The target is a muconolactone isomerase domain-containing protein from Actinomycetes, and the binder is a nanobody.

Target sequence: MRMMLRLQVPAEAGSQAMRAGRIGPLMQDLMKRVQPEAAYFHEQNGMRGASIVFDLESPALMPAIAEPLYQELGATVEFLPVMNMEDMQQALAEVQPDS

Starting nanobody: EVQLLESGGGEVQPGGSLRLSCAASGFTSSIKMMSWYRQAPGKQREWVSTIVIGWGPWYAESVKGRFTISRDNAKNTLYLQMSSLRAEDTAVYYCAAGKEAVARNLTFPEKDMDYWGQGTLVTVKP

Here is the predicted structure of the unmutated complex.
Amino acid sequence: MRMMLRLQVPAEAGSQAMRAGRIGPLMQDLMKRVQPEAAYFHEQNGMRGASIVFDLESPALMPAIAEPLYQELGATVEFLPVMNMEDMQQALAEVQPDS
Amino acid sequence: EVQLLESGGGEVQPGGSLRLSCAASGFTSSIKMMSWYRQAPGKQREWVSTIVIGWGPWYAESVKGRFTISRDNAKNTLYLQMSSLRAEDTAVYYCAAGKEAVARNLTFPEKDMDYWGQGTLVTVKP
């Protein structure tokens, strides 16, 4: 299932993790684990954030993905089902009146 | 509105080291990521390494452990420290910068870069 992982890192925890050199390795490990089609890195209200789109094979995998982000960054983590254009075209075909 | 200028290219022996620099000028506050790409003769340009400002570095598998990307915020200068150089590292190295920080399929494609330098040649002797 196409999923967006959205994370946000509190400002102080993020700065501490950056100074300790922990952010890069954590993001590398996350990217290797989920093999995303795209990852966007952004900031809001002075806090580091990322939006990572990937294929989640099972909801049972969610704790292993999220726990390092909680423990190492104090991050908030959300998982959101999403569609690309191809998914949207299929969805529209399912709701079209029959011809 | 952003200019990038590479320097530090040259000739080295196999196993040698070299440091590339990329000085950024102009409206540099717009930059969210900076990258190195390389193009060997007769080949397509390939991604080498990216630093996402505030997040840290990424490396192509072919250079991981041998190359180190870094940035001096005060000087607006990107560096690529290259070590254990091999003949296949011979290429023109390009600095690039993006206004948006995005990765796709574990890489940083050229299409997401907004500014480019002119390149600096690195030659690793056979």

The site combines a strand running from target E37 to H42, a helical surface bearing I23, M27, Q28 and M31, and a neighbouring strand carrying R48. At the start, the nanobody's CDR3 pairs its backbone with target E37, A39 and F41, while CDR2 sets W55 and W58 against the helix and F41. Numbering is sequential along each chain and follows no antibody scheme. All structures and outcomes here are computed, with binding judged by scoring modelled interfaces rather than by measurement. Each round makes substitutions in the incumbent, the best design so far, and is compared with it.

Q: Round 1 makes A103I in CDR3, where the alanine forms a backbone hydrogen bond with target A39. What happens?

A: Predicted affinity is higher, and this becomes the incumbent. The isoleucine keeps the bond and adds side-chain contact with A39, although binder W55 loses touch with target A50. The larger hydrophobic group probably fills space beside the paired strands.

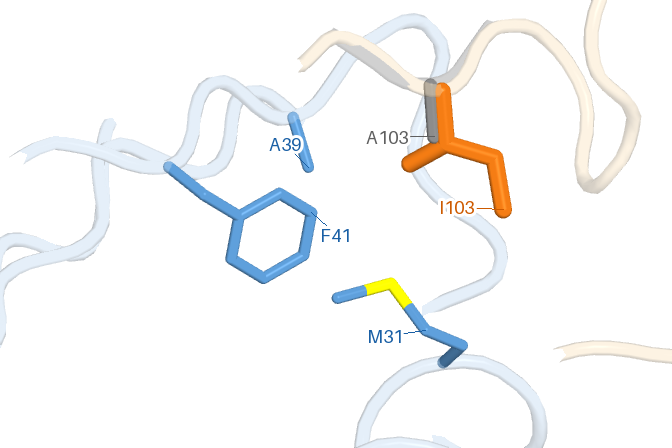
A103I beside target M31, A39 and F41, with the old side chain gray, the new one orange and target residues blue. In every panel, a dashed line is a polar contact in that particular model; some don't hold up in repeat predictions, and the text doesn't count them.

Q: Round 2 tries N105G/P109S in CDR3. Binder N105 bonds backbone to backbone with target E37, and P109 has no lasting contact. How does the pair fare?

A: It raises predicted affinity, and both substitutions are carried forward. G105 bonds to the backbone of target P36, while S109 stays out of the interface. Binder I103 now reaches target M31, L106 meets K32, and R104 gains contact with A38 but loses its hydrogen bond to Y40. Glycine's flexibility may let the loop settle more closely, though its effect cannot be separated from the serine's.

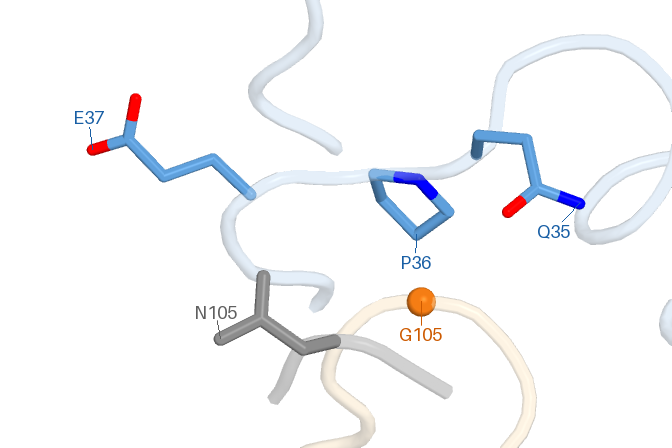
N105G with target Q35, P36 and E37.

Q: Binder I103 lies against target M31, A39 and F41. What does I103A do in round 3?

A: Predicted affinity is lower, so isoleucine stays. Alanine preserves the backbone bond to A39 but gives up the side-chain contacts, and binder R104 leaves target A38. Together with round 1, this suggests that filling the hydrophobic space adds to what strand pairing provides.

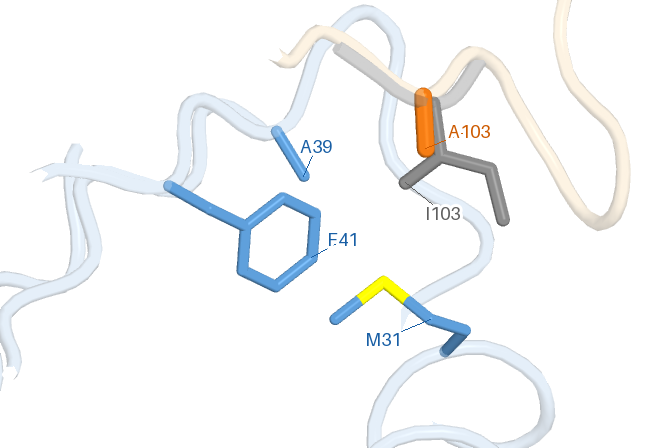
I103A with target M31, A39 and F41.

Q: Round 4 puts G56D into CDR2, where the glycine only grazes target M18. What is the effect?

A: The variant has far lower predicted affinity and is dropped. D56 contacts target M18, I23 and G24 and hydrogen-bonds to the backbone of I23 and G24, so the contacts alone do not explain the loss. Burying a charge may be costly, or the loop may need a shape that glycine adopts most easily.

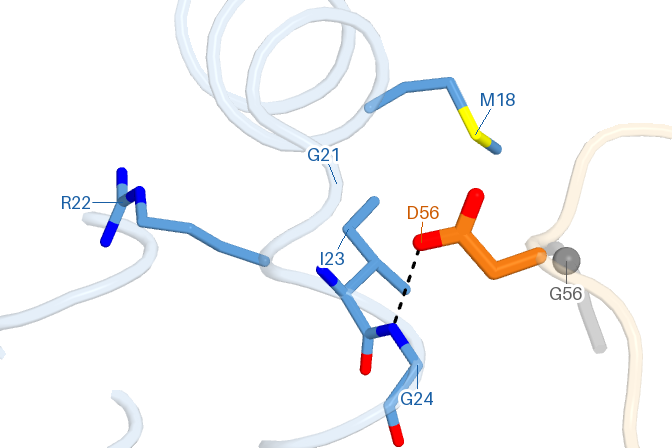
G56D among target M18, G21, R22, I23 and G24.

Q: In round 5, W58S/I103L replaces a tryptophan touching target M27, Q28 and F41 and an isoleucine touching M31, A39 and F41. What follows?

A: Predicted affinity is much lower, and the incumbent stands. S58 merely brushes Q28. L103 retains M31, A39 and the backbone bond but not F41. Removing the aromatic ring probably uncovers hydrophobic surface, though leucine's different shape may share the blame.

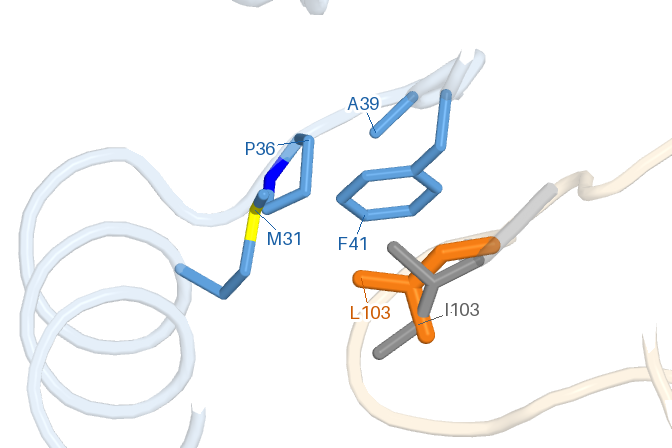
I103L with target M31, P36, A39 and F41.

Q: Round 6 brings W58F/L106Q. Binder W58 covers target M27, Q28 and F41, and L106 meets M31, K32 and Q35. How does it compare?

A: With higher predicted affinity, it takes over as the incumbent. F58 keeps the tryptophan's partners, Q106 holds K32 and Q35 without M31, and the backbone of binder Y59 gains a hydrogen bond to target Q28. The smaller ring may seat CDR2 better, and glutamine may suit the polar end of the helix, but neither substitution is tested alone.

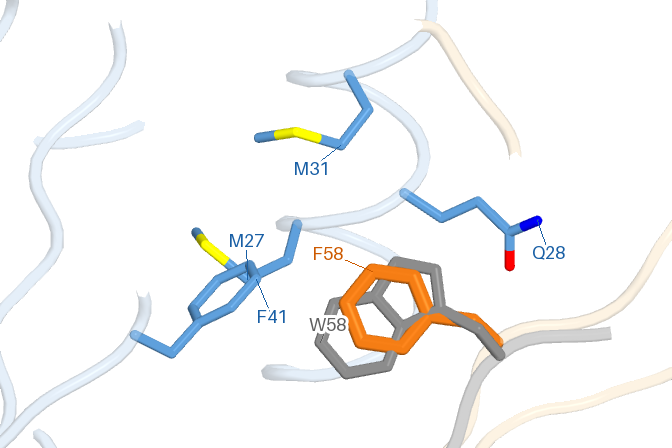
W58F with target M27, Q28, M31 and F41.

Q: Binder W55 nestles among target I23, M27, F41, R48 and G49, with a backbone bond to G24, while V102 leans on target Y40. What comes of W55Q/V102M in round 7?

A: Predicted affinity is far lower, and neither substitution is kept. The model cannot place the nanobody reliably, so no new contacts can be read. Losing so well enclosed a ring is the likely cause, although the methionine could contribute.

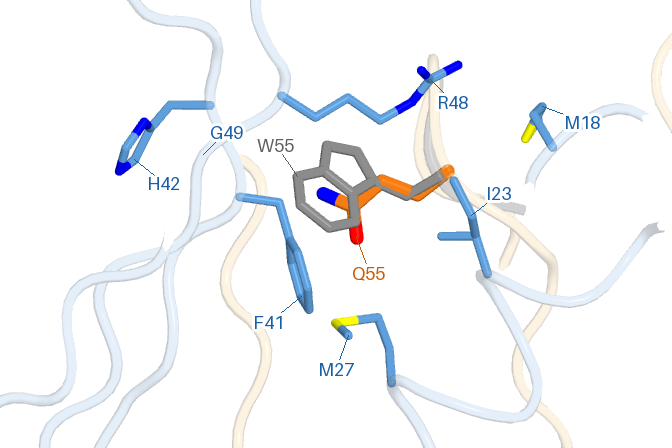
W55Q overlaid on the incumbent's pose, with target M18, I23, M27, F41, H42, R48 and G49.

Q: Round 8 tests G105Y, at a glycine whose backbone bonds to target P36. Which way does it go?

A: Toward lower predicted affinity, so glycine remains. The tyrosine keeps the bond and adds contact with target P36 and E37, but binder R104 loses target A38. A bulky side chain here may disturb the neighbouring stretch of loop by more than its contacts repay.

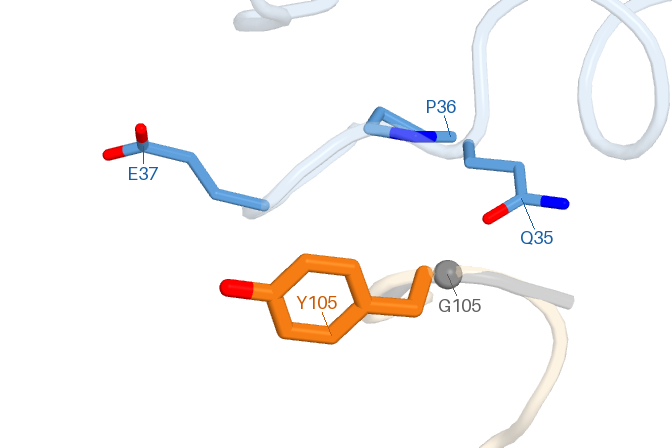
G105Y with target Q35, P36 and E37.

Q: Binder V102 rests against target Y40. What does V102I bring in round 9?

A: Predicted affinity is essentially unchanged, and the incumbent keeps its valine. Isoleucine touches the same tyrosine, and its extra carbon appears to find nothing further to grip.

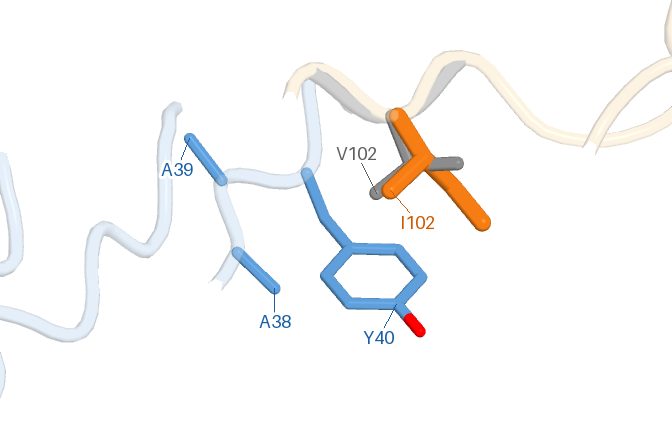
V102I with target A38, A39 and Y40.

Q: Round 10 combines G56N/E100D. Binder G56 just skims target M18, and E100 lies along Y40. What is the result?

A: Much lower predicted affinity rules the pair out. No dependable binding arrangement emerges, leaving no contacts to interpret. The parallel with G56D suggests that even an uncharged side chain is unwelcome at position 56, but shortening E100 may also matter.

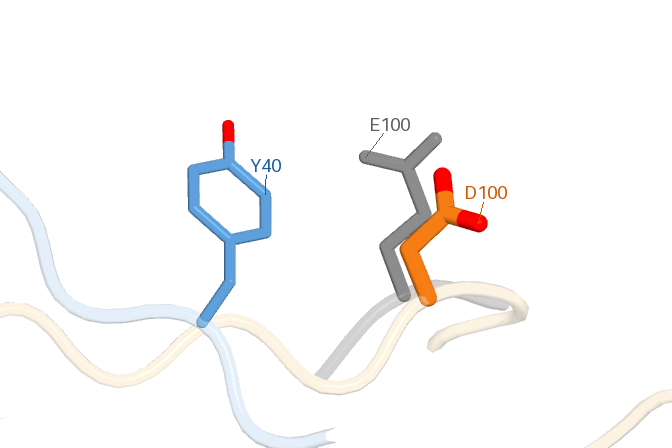
E100D overlaid on the incumbent's pose, beside target Y40.

Q: Binder A101 touches target F41 and pairs with its backbone, while I103 contacts M31, A39 and F41. How does A101L/I103L do in round 11?

A: Its predicted affinity is far lower, and it is set aside. The modelled complex is too uncertain to assign contacts. Leucine at 101 may crowd F41 and disrupt the strand pairing, though I103L, also present in round 5, cannot be cleared.

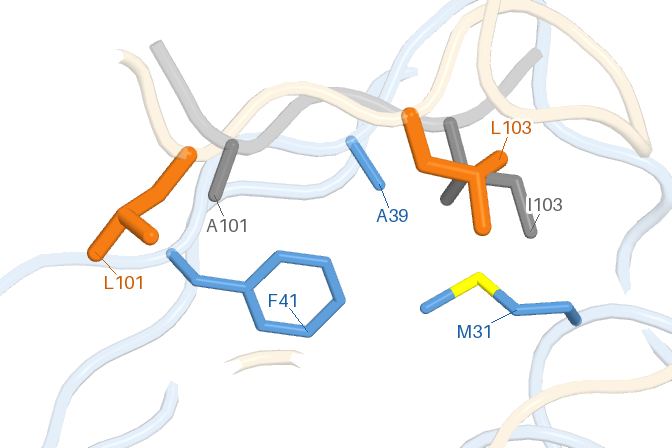
A101L/I103L with target M31, A39 and F41.

Q: Round 12 makes P57D/Y59T in CDR2. The proline lightly touches target G24 and Q28, and the tyrosine's backbone bonds to Q28. What happens?

A: Predicted affinity stays about level, and the incumbent is retained. D57 now supplies a backbone bond to Q28, while T59 has no consistent partner. Binder Q106 gains a hydrogen bond to target Q35, and F58 loses target F41. These gains and losses plausibly cancel.

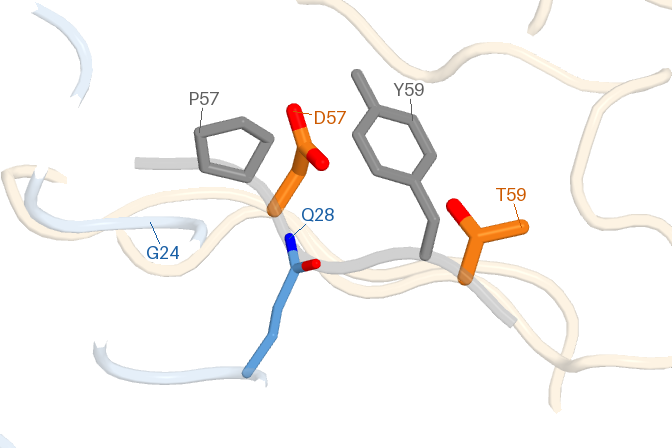
P57D/Y59T with target G24 and Q28.

Q: The backbone of binder G54 bonds to target R48, and E100 contacts target Y40. What does G54N/E100P do in round 13?

A: It leaves predicted affinity much the same and is not adopted. N54 keeps the R48 bond and adds a hydrogen bond to target E43, P100 still meets Y40, and binder W55 regains target A50. The Y40 contact seems not to require a charge, and the new hydrogen bond may do little more than replace bonds to water.

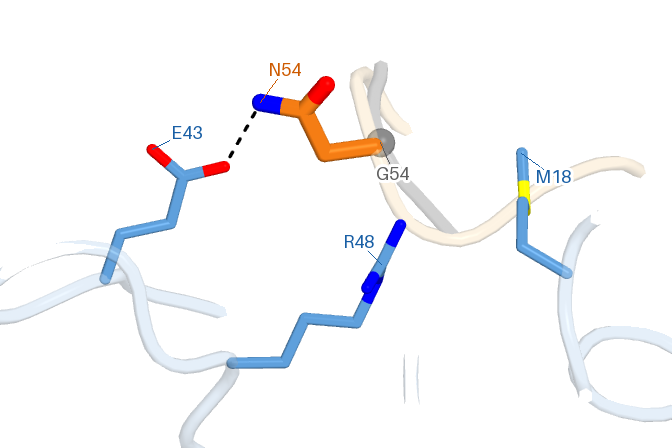
G54N with target M18, E43 and R48.

Q: Round 14 restores starting residues with G105N/Q106L. Binder G105 bonds to the backbone of target P36, and Q106 sits against K32 and Q35. How does it fare?

A: Predicted affinity comes out lower, so G105 and Q106 stay. N105 makes the same backbone bond, and L106 keeps Q35 while exchanging K32 for M31. Since the P36 bond survives, the incumbent's advantage may lie in flexibility at 105, polarity at 106, or both.

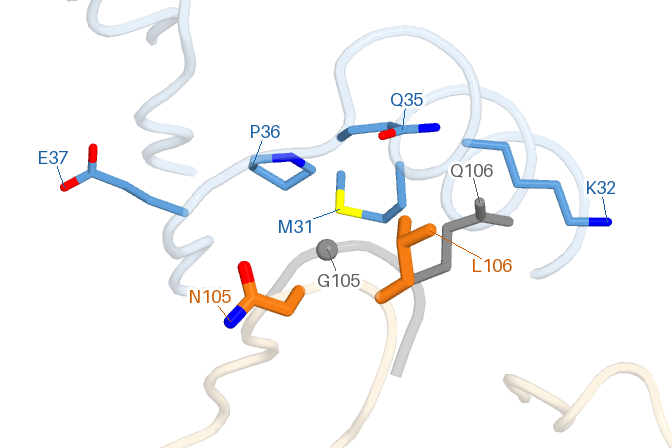
G105N/Q106L with target M31, K32, Q35, P36 and E37.

Q: In round 15, I103M/Q106L alters the isoleucine touching target M31, A39 and F41 and the glutamine touching K32 and Q35. What is the effect?

A: The incumbent holds, as the variant's predicted affinity is lower. M103 keeps M31 and the backbone bond, but its side chain no longer rests on A39 or F41. L106 again swaps K32 for M31, and binder R104 loses target A38. Unbranched methionine may fit less snugly, although Q106L, shared with round 14, could also account for the decline.

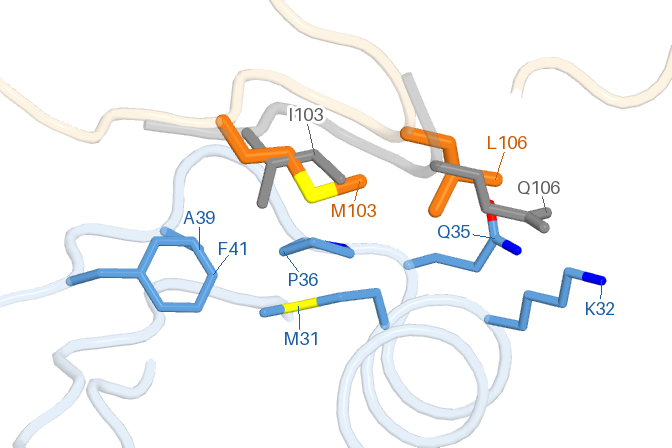
I103M/Q106L with target M31, K32, Q35, P36, A39 and F41.

Q: Binder G56 is in faint contact with target M18, and F58 lies across M27, Q28 and F41. What comes of G56Y/F58Y in round 16?

A: Predicted affinity is sharply lower, and both tyrosines are discarded. Y56 presses against target I23 and G24, Y58 retains only Q28, and binder Y59 loses its bond to Q28. Bulk at 56 may push CDR2 out of place, in keeping with the other losses there, while the hydroxyl at 58 may be ill suited to its hydrophobic surroundings.

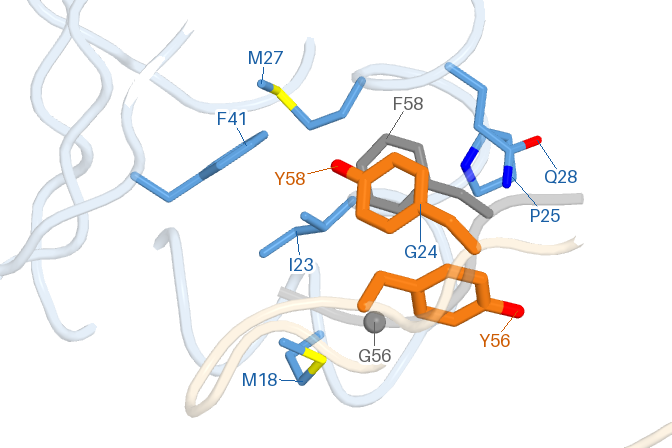
G56Y/F58Y with target M18, I23, G24, P25, M27, Q28 and F41.

Q: Round 17 tries W55Y/G105A. Binder W55 is surrounded by target I23, M27, F41, R48 and G49, and G105 bonds to the backbone of P36. How does it compare?

A: It has far lower predicted affinity and is not kept. Y55 retains I23, F41, R48 and the backbone bond to target G24, and adds hydrogen bonds to the backbone of H42 and G49, but its ring no longer fits against M27 or G49. A105 keeps the P36 bond. The polar gains probably cannot replace tryptophan's broad surface, though losing glycine may add to the cost.

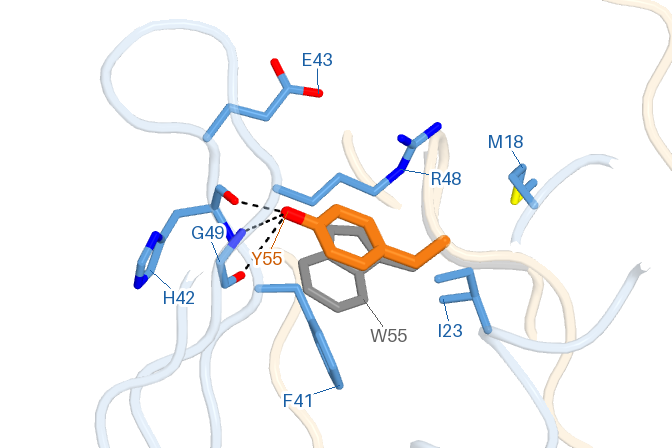
W55Y with target M18, I23, F41, H42, E43, R48 and G49.

Q: Which design is best overall?

A: The incumbent from round 6, carrying W58F/A103I/N105G/L106Q/P109S. Its predicted affinity is far higher than the starting design's, and its interface is modelled with confidence.

Final nanobody: EVQLLESGGGEVQPGGSLRLSCAASGFTSSIKMMSWYRQAPGKQREWVSTIVIGWGPFYAESVKGRFTISRDNAKNTLYLQMSSLRAEDTAVYYCAAGKEAVIRGQTFSEKDMDYWGQGTLVTVKP

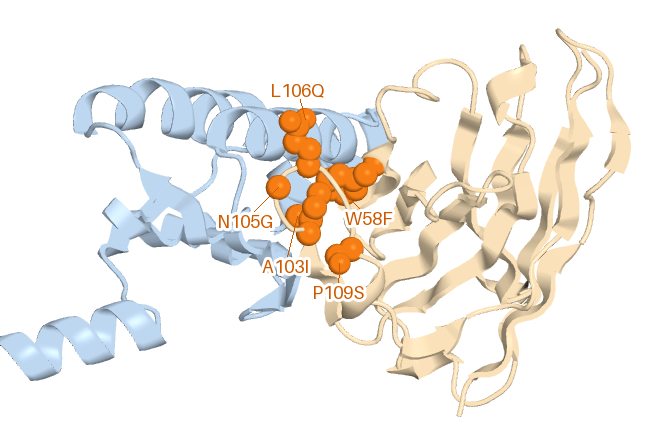
The whole final complex, with the target pale blue, the binder pale orange and side chains that differ from the start as orange spheres.

Q: What does this target want from a binder?

A: The predictions favor a CDR3 whose backbone at 101, 103 and 105 pairs with target F41, A39 and P36. The clearest side-chain preference is isoleucine over alanine at 103, where it reaches target M31, A39 and F41. Designs with leucine or methionine there also fare worse, though always alongside another substitution. Small residues appear best at 101 and 105, and glutamine at 106 seems to suit target K32 and Q35.

In CDR2, the predictions favor tryptophan at 55 and phenylalanine at 58 over the hydrophobic surface around target I23, M27 and F41, with glycine at 56. Much of this evidence comes from paired substitutions. Binder positions 54, 57, 59, 100 and 102 each accept some change without a predicted gain. The things to avoid are side chains at 56, bulk along the paired backbone at 101 or 105, and polar replacements for W55 or F58, even when such changes offer extra contacts or hydrogen bonds.